# Mutating a nanobody against a Thalassobacillus WYL domain

The surface covered by the nanobody was built mostly of β-strands, with hydrophobic side chains lying among arginines and lysines. It belonged to the target, a WYL domain-containing protein from Thalassobacillus. All structures and binding effects described here were computed, not measured.

Target sequence: MNGVLHRAQDSGKKLEMIYVSCDNQITHRIVKVLQVNEEEILAFCYKRRQVRRFKKNNILSVGSIRKQIGA

Starting nanobody (VHH): QVQLQESGGGLVAAGGSLRLSCAASGNVSSIIVDGWYRQAPGKERELVASIVTEELINYADSVKGRFTISRDNAKNTVYLAMASLKPEDTAVYYCAALTAAGVPGPYGPGYEFNYWGQGTQVTVSS

The two are predicted to dock like this:
Amino acid sequence: MNGVLHRAQDSGKKLEMIYVSCDNQITHRIVKVLQVNEEEILAFCYKRRQVRRFKKNNILSVGSIRKQIGA
Amino acid sequence: QVQLQESGGGLVAAGGSLRLSCAASGNVSSIIVDGWYRQAPGKERELVASIVTEELINYADSVKGRFTISRDNAKNTVYLAMASLKPEDTAVYYCAALTAAGVPGPYGPGYEFNYWGQGTQVTVSS
Repeated sequence: MNGVLHRAQDSGKKLEMIYVSCDNQITHRIVKVLQVNEEEILAFCYKRRQVRRFKKNNILSVGSIRKQIGA
Repeated sequence: QVQLQESGGGLVAAGGSLRLSCAASGNVSSIIVDGWYRQAPGKERELVASIVTEELINYADSVKGRFTISRDNAKNTVYLAMASLKPEDTAVYYCAALTAAGVPGPYGPGYEFNYWGQGTQVTVSS
């Protein structure tokens, strides 16, 4: 996970992120990672159009946005 | 701590142009978002423009196409270029910064900028 986050910070590429709230609600977000800290990240959340703070321990997964290429 | 200082305000005729500047000093490396707000008499302060990166810029609908926000990282200065000015653009303009420490969690209320300049008056005559 940390490797993906740091590479995204450096590249500026969007990530898909699955995040869990304290109420155990799972959300899917598209983010641009701005800063990676020890326990948290700062990222621009495209849905909210705002910079938000995410705890690493609550990030279930991150991945590059892939466009499926059809035949 | 961050200090912000606006300049470039003044009186201008309708249809005219101005460029506002916001010089930042102090712990400027902690700034994540820069913005411009304005407050007209009797109105609430409103966001005019914000910049996170050159690709992530937001404008109020009332200024789209007329105003341009930009940042010069070498000078730690944020600009607001205002063109085609209208009397309704008359307000005190404030530059603002959101530092890393002020960034809210993902479910909190909308964020507010945690550092502000003193404001510069822009007056557009008819």

Numbering runs sequentially along each chain, not by an antibody scheme. At the start, the binder's CDR1 lay against target L42 and V51, and its CDR2 covered target K32, L34, F44, Y46 and R49. CDR3 ran along target Q50 to F54 and reached across to Y19. Each candidate was made by mutating the baseline, the best design up to that point.

## Candidate 1: Y107D

Incorporating Y107D in CDR3 was predicted to boost affinity. The tyrosine had rested against target Y19, S21 and T27, with a hydrogen bond to T27. The aspartate instead formed salt bridges with target R29 and R48. The backbone of binder P106 also gained a hydrogen bond to R29, while binder L56 lost contact with target K32.

A carboxylate probably suited this arginine-rich edge better than an aromatic ring did. Y107D entered the baseline.

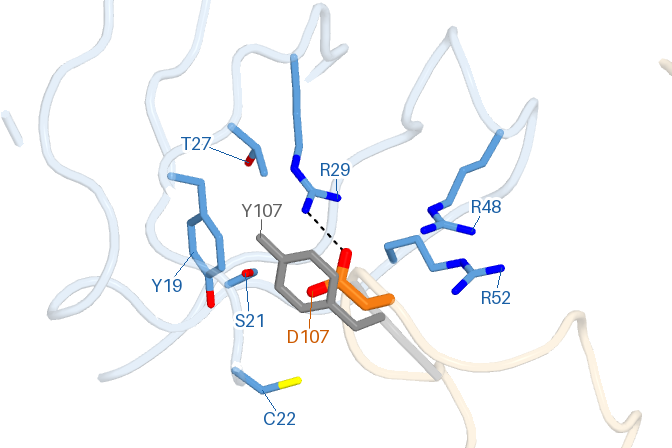
Y107D near target Y19, S21, T27, R29 and R48, with the old side chain in gray, the new one in orange and target residues in blue. The close-ups each come from a single predicted structure, whose polar contacts are dashed; some don't hold up in repeat predictions, and the text doesn't count them.

## Candidate 2: V103W

With V103W in CDR3, the design fell far below the baseline in predicted binding. The valine had nestled among target L42, V51, R52 and R53, and its backbone had hydrogen-bonded to R53. The tryptophan variant could not be placed reliably on the target, so its contacts were unknown.

The likeliest explanation was that an indole was too large for a space that fitted valine. V103 stayed.

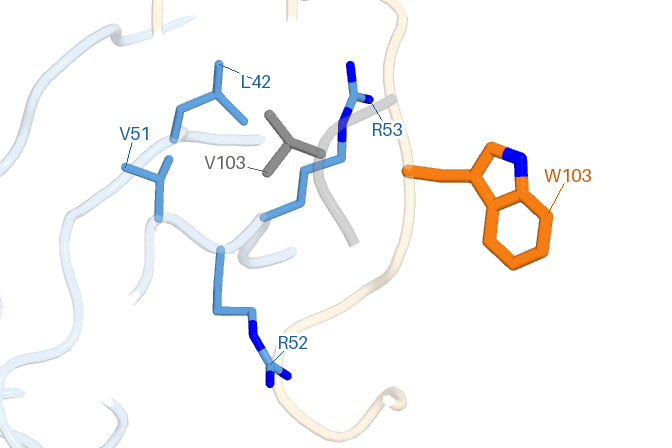
V103W with target L42, V51, R52 and R53.

## Candidate 3: D107G

D107G left the nanobody a weaker predicted binder. The salt bridges to target R29 and R48 disappeared, and the glycine only grazed R48 and R52. Binder P106 lost its backbone hydrogen bond to R29, although the backbone of binder G108 picked one up with R48.

That new bond apparently could not make up for the carboxylate, and glycine may also have loosened the loop. D107 was retained.

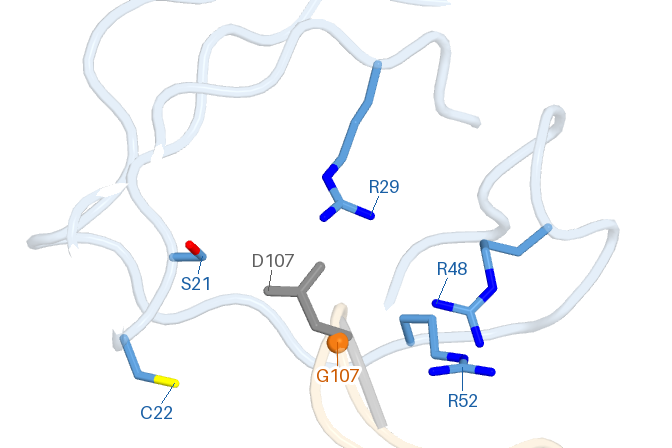
D107G with target S21, C22, R29, R48 and R52.

## Candidate 4: Y111S

Y111S, when placed in the baseline, left predicted binding about where it was. This CDR3 tyrosine had lain against target Q50 and V51 and hydrogen-bonded to the V51 backbone. The serine made only a glancing contact with Q50.

The ring's contacts therefore seemed to add little net benefit in this design. With nothing gained, the baseline kept Y111.

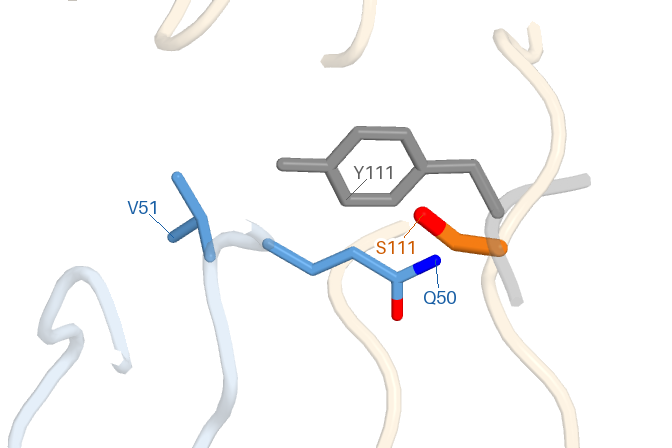
Y111S beside target Q50 and V51.

## Candidate 5: G108S

Introducing G108S into CDR3 raised the predicted affinity. Glycine and serine both made a backbone hydrogen bond to target R52, so the changes lay elsewhere. Binder D107 settled against target S21 and C22 and hydrogen-bonded to the C22 backbone, giving up its salt bridge to R48. Binder P106 lost its bond to target R29, and binder Y111 no longer packed against target V51.

Serine allows fewer backbone conformations than glycine, so it may have steadied the loop in a better-fitting shape. The exchange of contacts did not by itself establish the cause. G108S was carried forward.

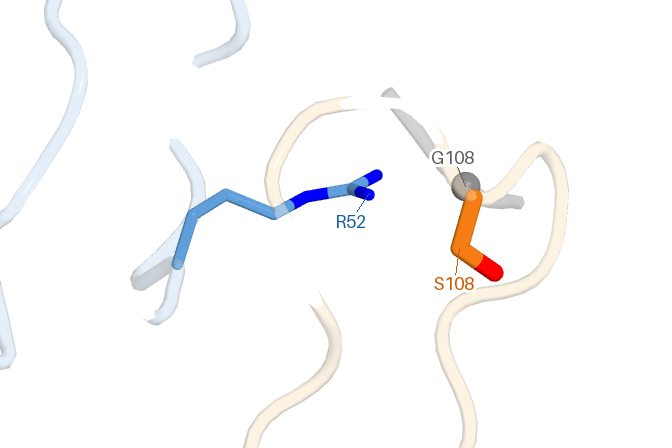
G108S next to target R52.

## Candidate 6: V103T

The V103T candidate underperformed the baseline in predicted binding. Threonine kept the valine's contacts with target L42, V51, R52 and R53, but the backbone hydrogen bond to R53 was lost.

Threonine has nearly the shape of valine, with a hydroxyl in place of a methyl group. Putting that polar group against L42 and V51 probably carried a desolvation cost. Together with the tryptophan result, this suggested that the site favored a side chain both compact and nonpolar. V103 remained.

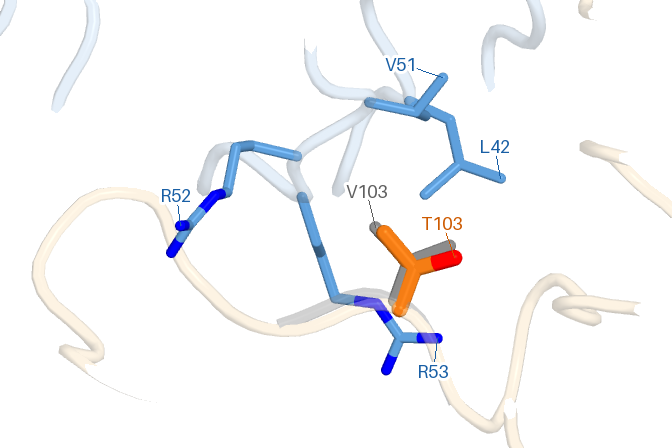
V103T among target L42, V51, R52 and R53.

## Candidate 7: T53L

T53L in CDR2 made the nanobody a poorer binder in the model. The threonine had only brushed target K32, and the leucine only brushed target L34. Nearby, binder L56 lost its packing against target Y46.

The larger side chain found no real hydrophobic partner and may have disturbed CDR2, though such faint contacts explained little. The binder kept T53.

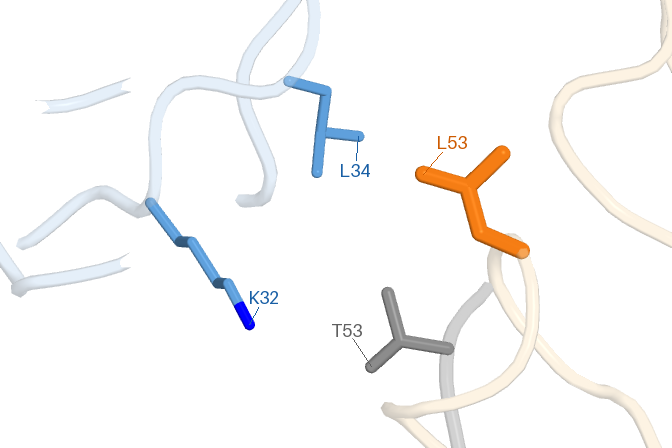
T53L near target K32 and L34.

## Candidate 8: I32V

Placing I32V in the baseline scarcely shifted computed binding. This CDR1 isoleucine had touched both target L42 and V51, whereas the shorter valine reached only V51.

Both residues are nonpolar and β-branched, and the extra reach to L42 appeared dispensable as long as that character was preserved. I32 was left in place.

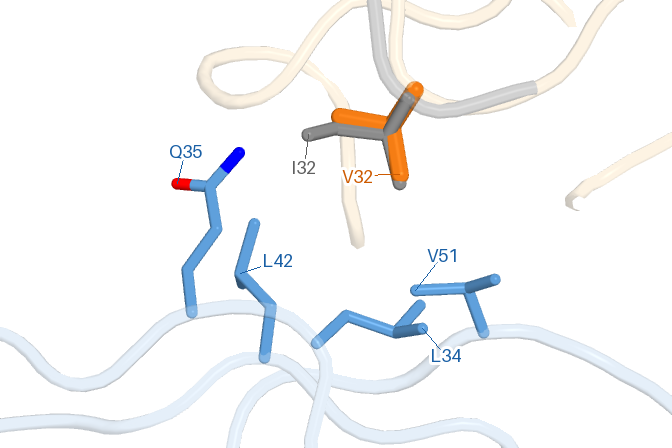
I32V with target L34, Q35, L42 and V51.

## Candidate 9: D107G

Incorporating D107G, now alongside S108, was predicted to reduce affinity sharply. In this baseline the aspartate sat against target S21 and C22 and hydrogen-bonded to the C22 backbone. Glycine held no lasting contact with the target, although binder S108 gained a backbone hydrogen bond to target R48.

The penalty was larger than in candidate 3, suggesting that the loop relied more heavily on the aspartate in its new arrangement. D107 stayed.

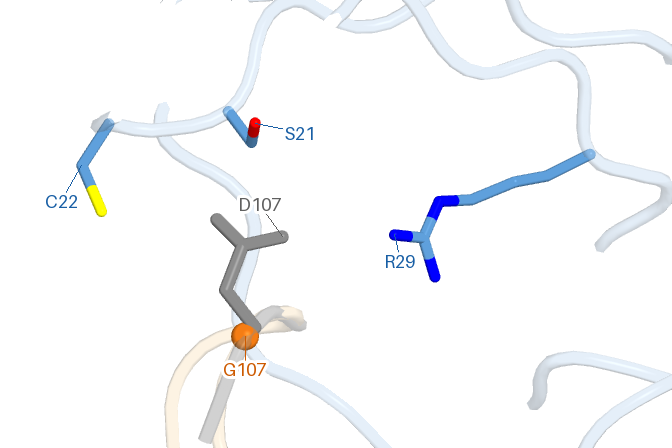
D107G with target S21, C22 and R29.

## Candidate 10: I32D

The design carrying I32D ranked far behind the baseline in predicted binding. The isoleucine had packed against target L42 and V51. With aspartate there, no trustworthy model of the complex emerged.

Since valine had been tolerated, the probable difficulty was a charge forced against a hydrophobic patch. The target's many basic residues did not make an acid welcome everywhere. The mutation was discarded.

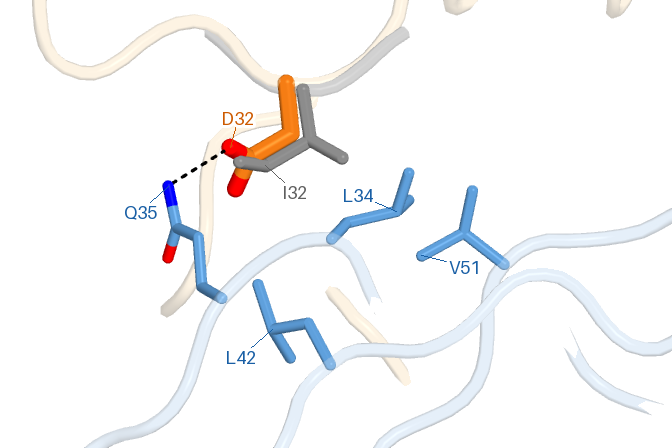
I32D with target L34, Q35, L42 and V51.

## Candidate 11: I57L

I57L in CDR2 left the nanobody an about equally good binder by prediction. The isoleucine had been in marginal contact with target R49, and the leucine variant hydrogen-bonded to R49 through its backbone.

Neither side chain packed appreciably on the target, which may be why exchanging these isomers mattered so little. The baseline kept I57.

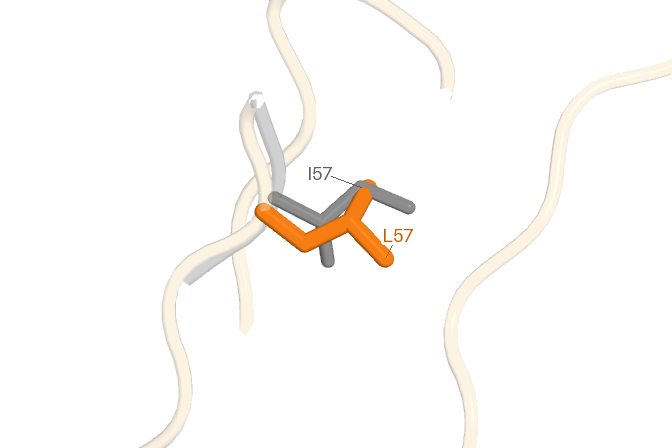
I57L, with no target residue near enough to be drawn.

## Candidate 12: Y111R

Y111R, when placed in the baseline, shifted predicted binding unfavorably. The tyrosine had packed against target Q50 and hydrogen-bonded to the V51 backbone. Arginine kept the Q50 contact and bonded to the backbone of target R49 instead. Binder P106 and G110 gained backbone hydrogen bonds to target R52, while binder E55 lost its salt bridge to target K32.

Serine had been tolerated here, so losing the ring was an unlikely cause. A positive charge close to target R49 and R52 was more plausible. Y111 was retained.

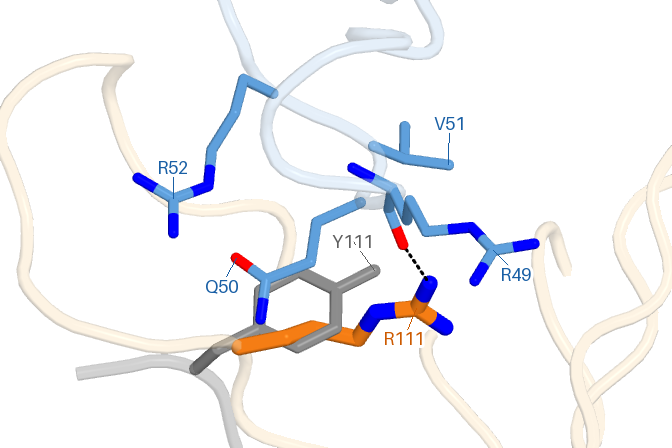
Y111R beside target R49, Q50, V51 and R52.

## Candidate 13: G105D and P106I

Incorporating G105D and P106I together in CDR3 was predicted to strengthen binding. At binder position 105, aspartate kept the glycine's backbone hydrogen bond to target R52 and formed no salt bridge. At position 106, proline had packed against target Y19 and F54, with a backbone hydrogen bond to R48. Isoleucine preserved these, extended its packing to target R29, C45, R48 and R52, and added a main-chain hydrogen bond with R53. Binder Y111 also came to rest against R52.

Isoleucine may have filled this hollow more completely, and unlike proline it has a backbone NH to donate. The aspartate may have complemented the surrounding positive charge. Neither mutation was tested alone, so the gain belonged to the pair, and both entered the baseline.

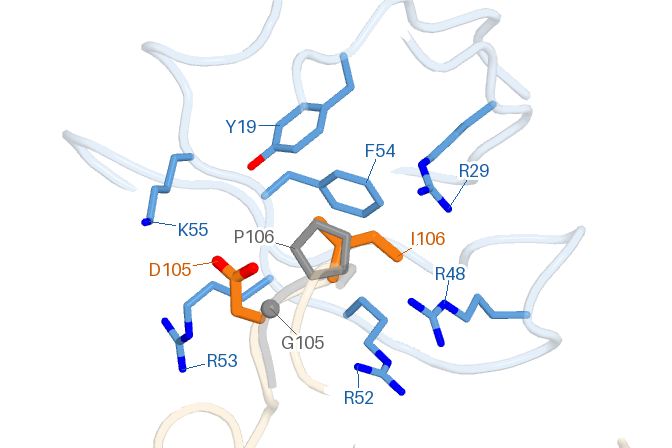
G105D and P106I with target Y19, R29, R48, R52, R53 and F54.

## Candidate 14: N58Y

With N58Y in CDR2, the design roughly matched the baseline in computed binding. The asparagine had hydrogen-bonded to both the side chain and the backbone of target R49. Tyrosine found no stable contact, and binder I106 lost its packing against target R48.

The contacts did not explain the unchanged outcome, though exposed hydrogen bonds often contribute little because water can replace them. N58 stayed.

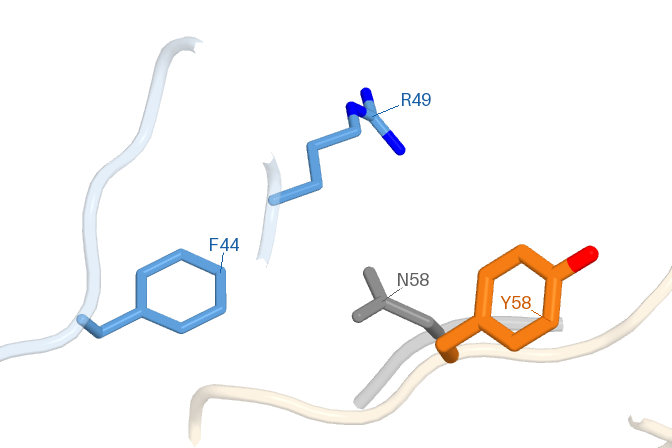
N58Y near target F44 and R49.

## Candidate 15: L56F

L56F in CDR2 left the nanobody about as strong a predicted binder as before. Phenylalanine lay against the same target residues as leucine, namely K32, F44 and Y46. Binder V52 lost its contact with target L34.

This patch seemed to accept either an aliphatic or an aromatic partner, with no net reward for the ring. The baseline kept L56.

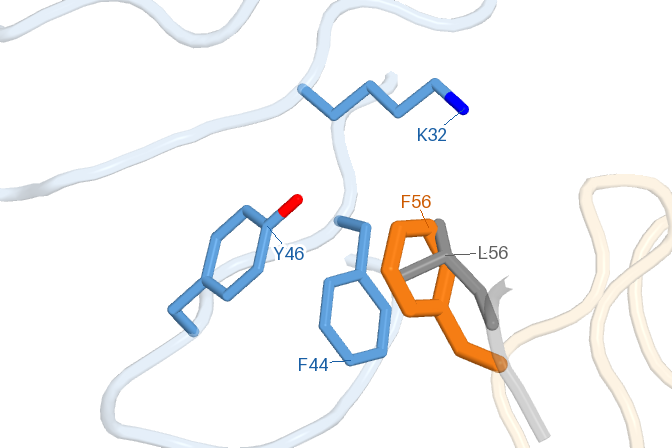
L56F against target K32, F44 and Y46.

## Candidate 16: Y111R

Placing Y111R in the baseline that now held D105 and I106 weakened predicted binding. The tyrosine had packed against target Q50 and R52 and hydrogen-bonded to the V51 backbone. This time the arginine made no persistent contact with the target.

Arginine had thus fared worse in both backgrounds, with or without contacts of its own, which was consistent with repulsion from the basic surface. Y111 remained.

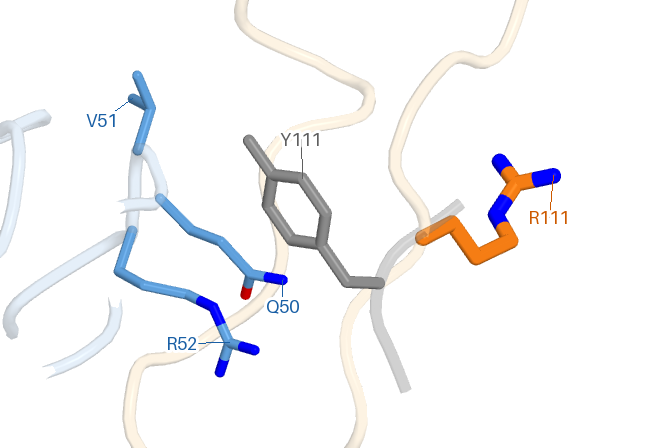
Y111R with target Q50, V51 and R52.

## The final design

Candidate 13 was the best design overall. It carried G105D, P106I, Y107D and G108S, all in one stretch of CDR3. Its predicted binding was far better than that of the starting nanobody, and its interface was modelled with confidence.

Final sequence: QVQLQESGGGLVAAGGSLRLSCAASGNVSSIIVDGWYRQAPGKERELVASIVTEELINYADSVKGRFTISRDNAKNTVYLAMASLKPEDTAVYYCAALTAAGVPDIDSPGYEFNYWGQGTQVTVSS

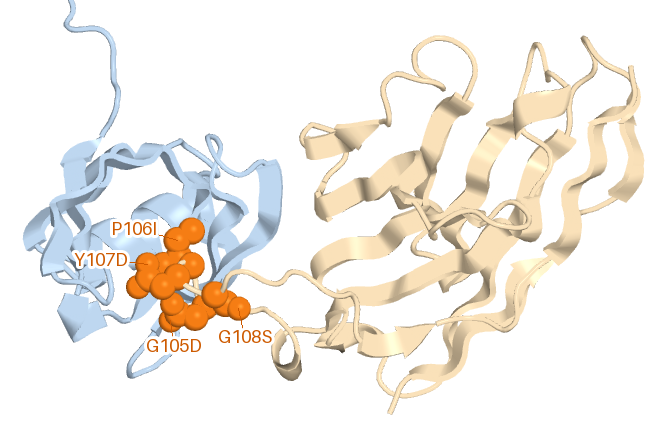
The final complex, with the target in pale blue, the binder in pale orange and the side chains that differ from the start as orange spheres.

## What this target wants from a binder

The predictions favored compact, nonpolar side chains on the patch formed by target L42 and V51. Valine suited binder position 103, and isoleucine or valine suited position 32. Beside this patch, CDR3 held target R48, R52 and R53 largely through backbone hydrogen bonds, so the shape of the loop probably mattered as well as its side chains.

Within that loop, the predictions favored aspartate at 107, near target S21, C22 and R29, and serine over glycine at 108. They also favored D105 and I106 as a pair, with the isoleucine against target Y19, C45 and F54. Other binder positions were more forgiving: 56 accepted leucine or phenylalanine, 57 isoleucine or leucine, 58 asparagine or tyrosine, and 111 tyrosine or serine.

The largest predicted losses came from tryptophan at binder position 103, aspartate at 32, and glycine at 107 once S108 was present. Threonine at 103, leucine at 53 and arginine at 111 were also disfavored. Overall, the predictions favored placing acidic groups near the target's arginines, keeping them off its hydrophobic patch, and avoiding added positive charge beside target R49 and R52.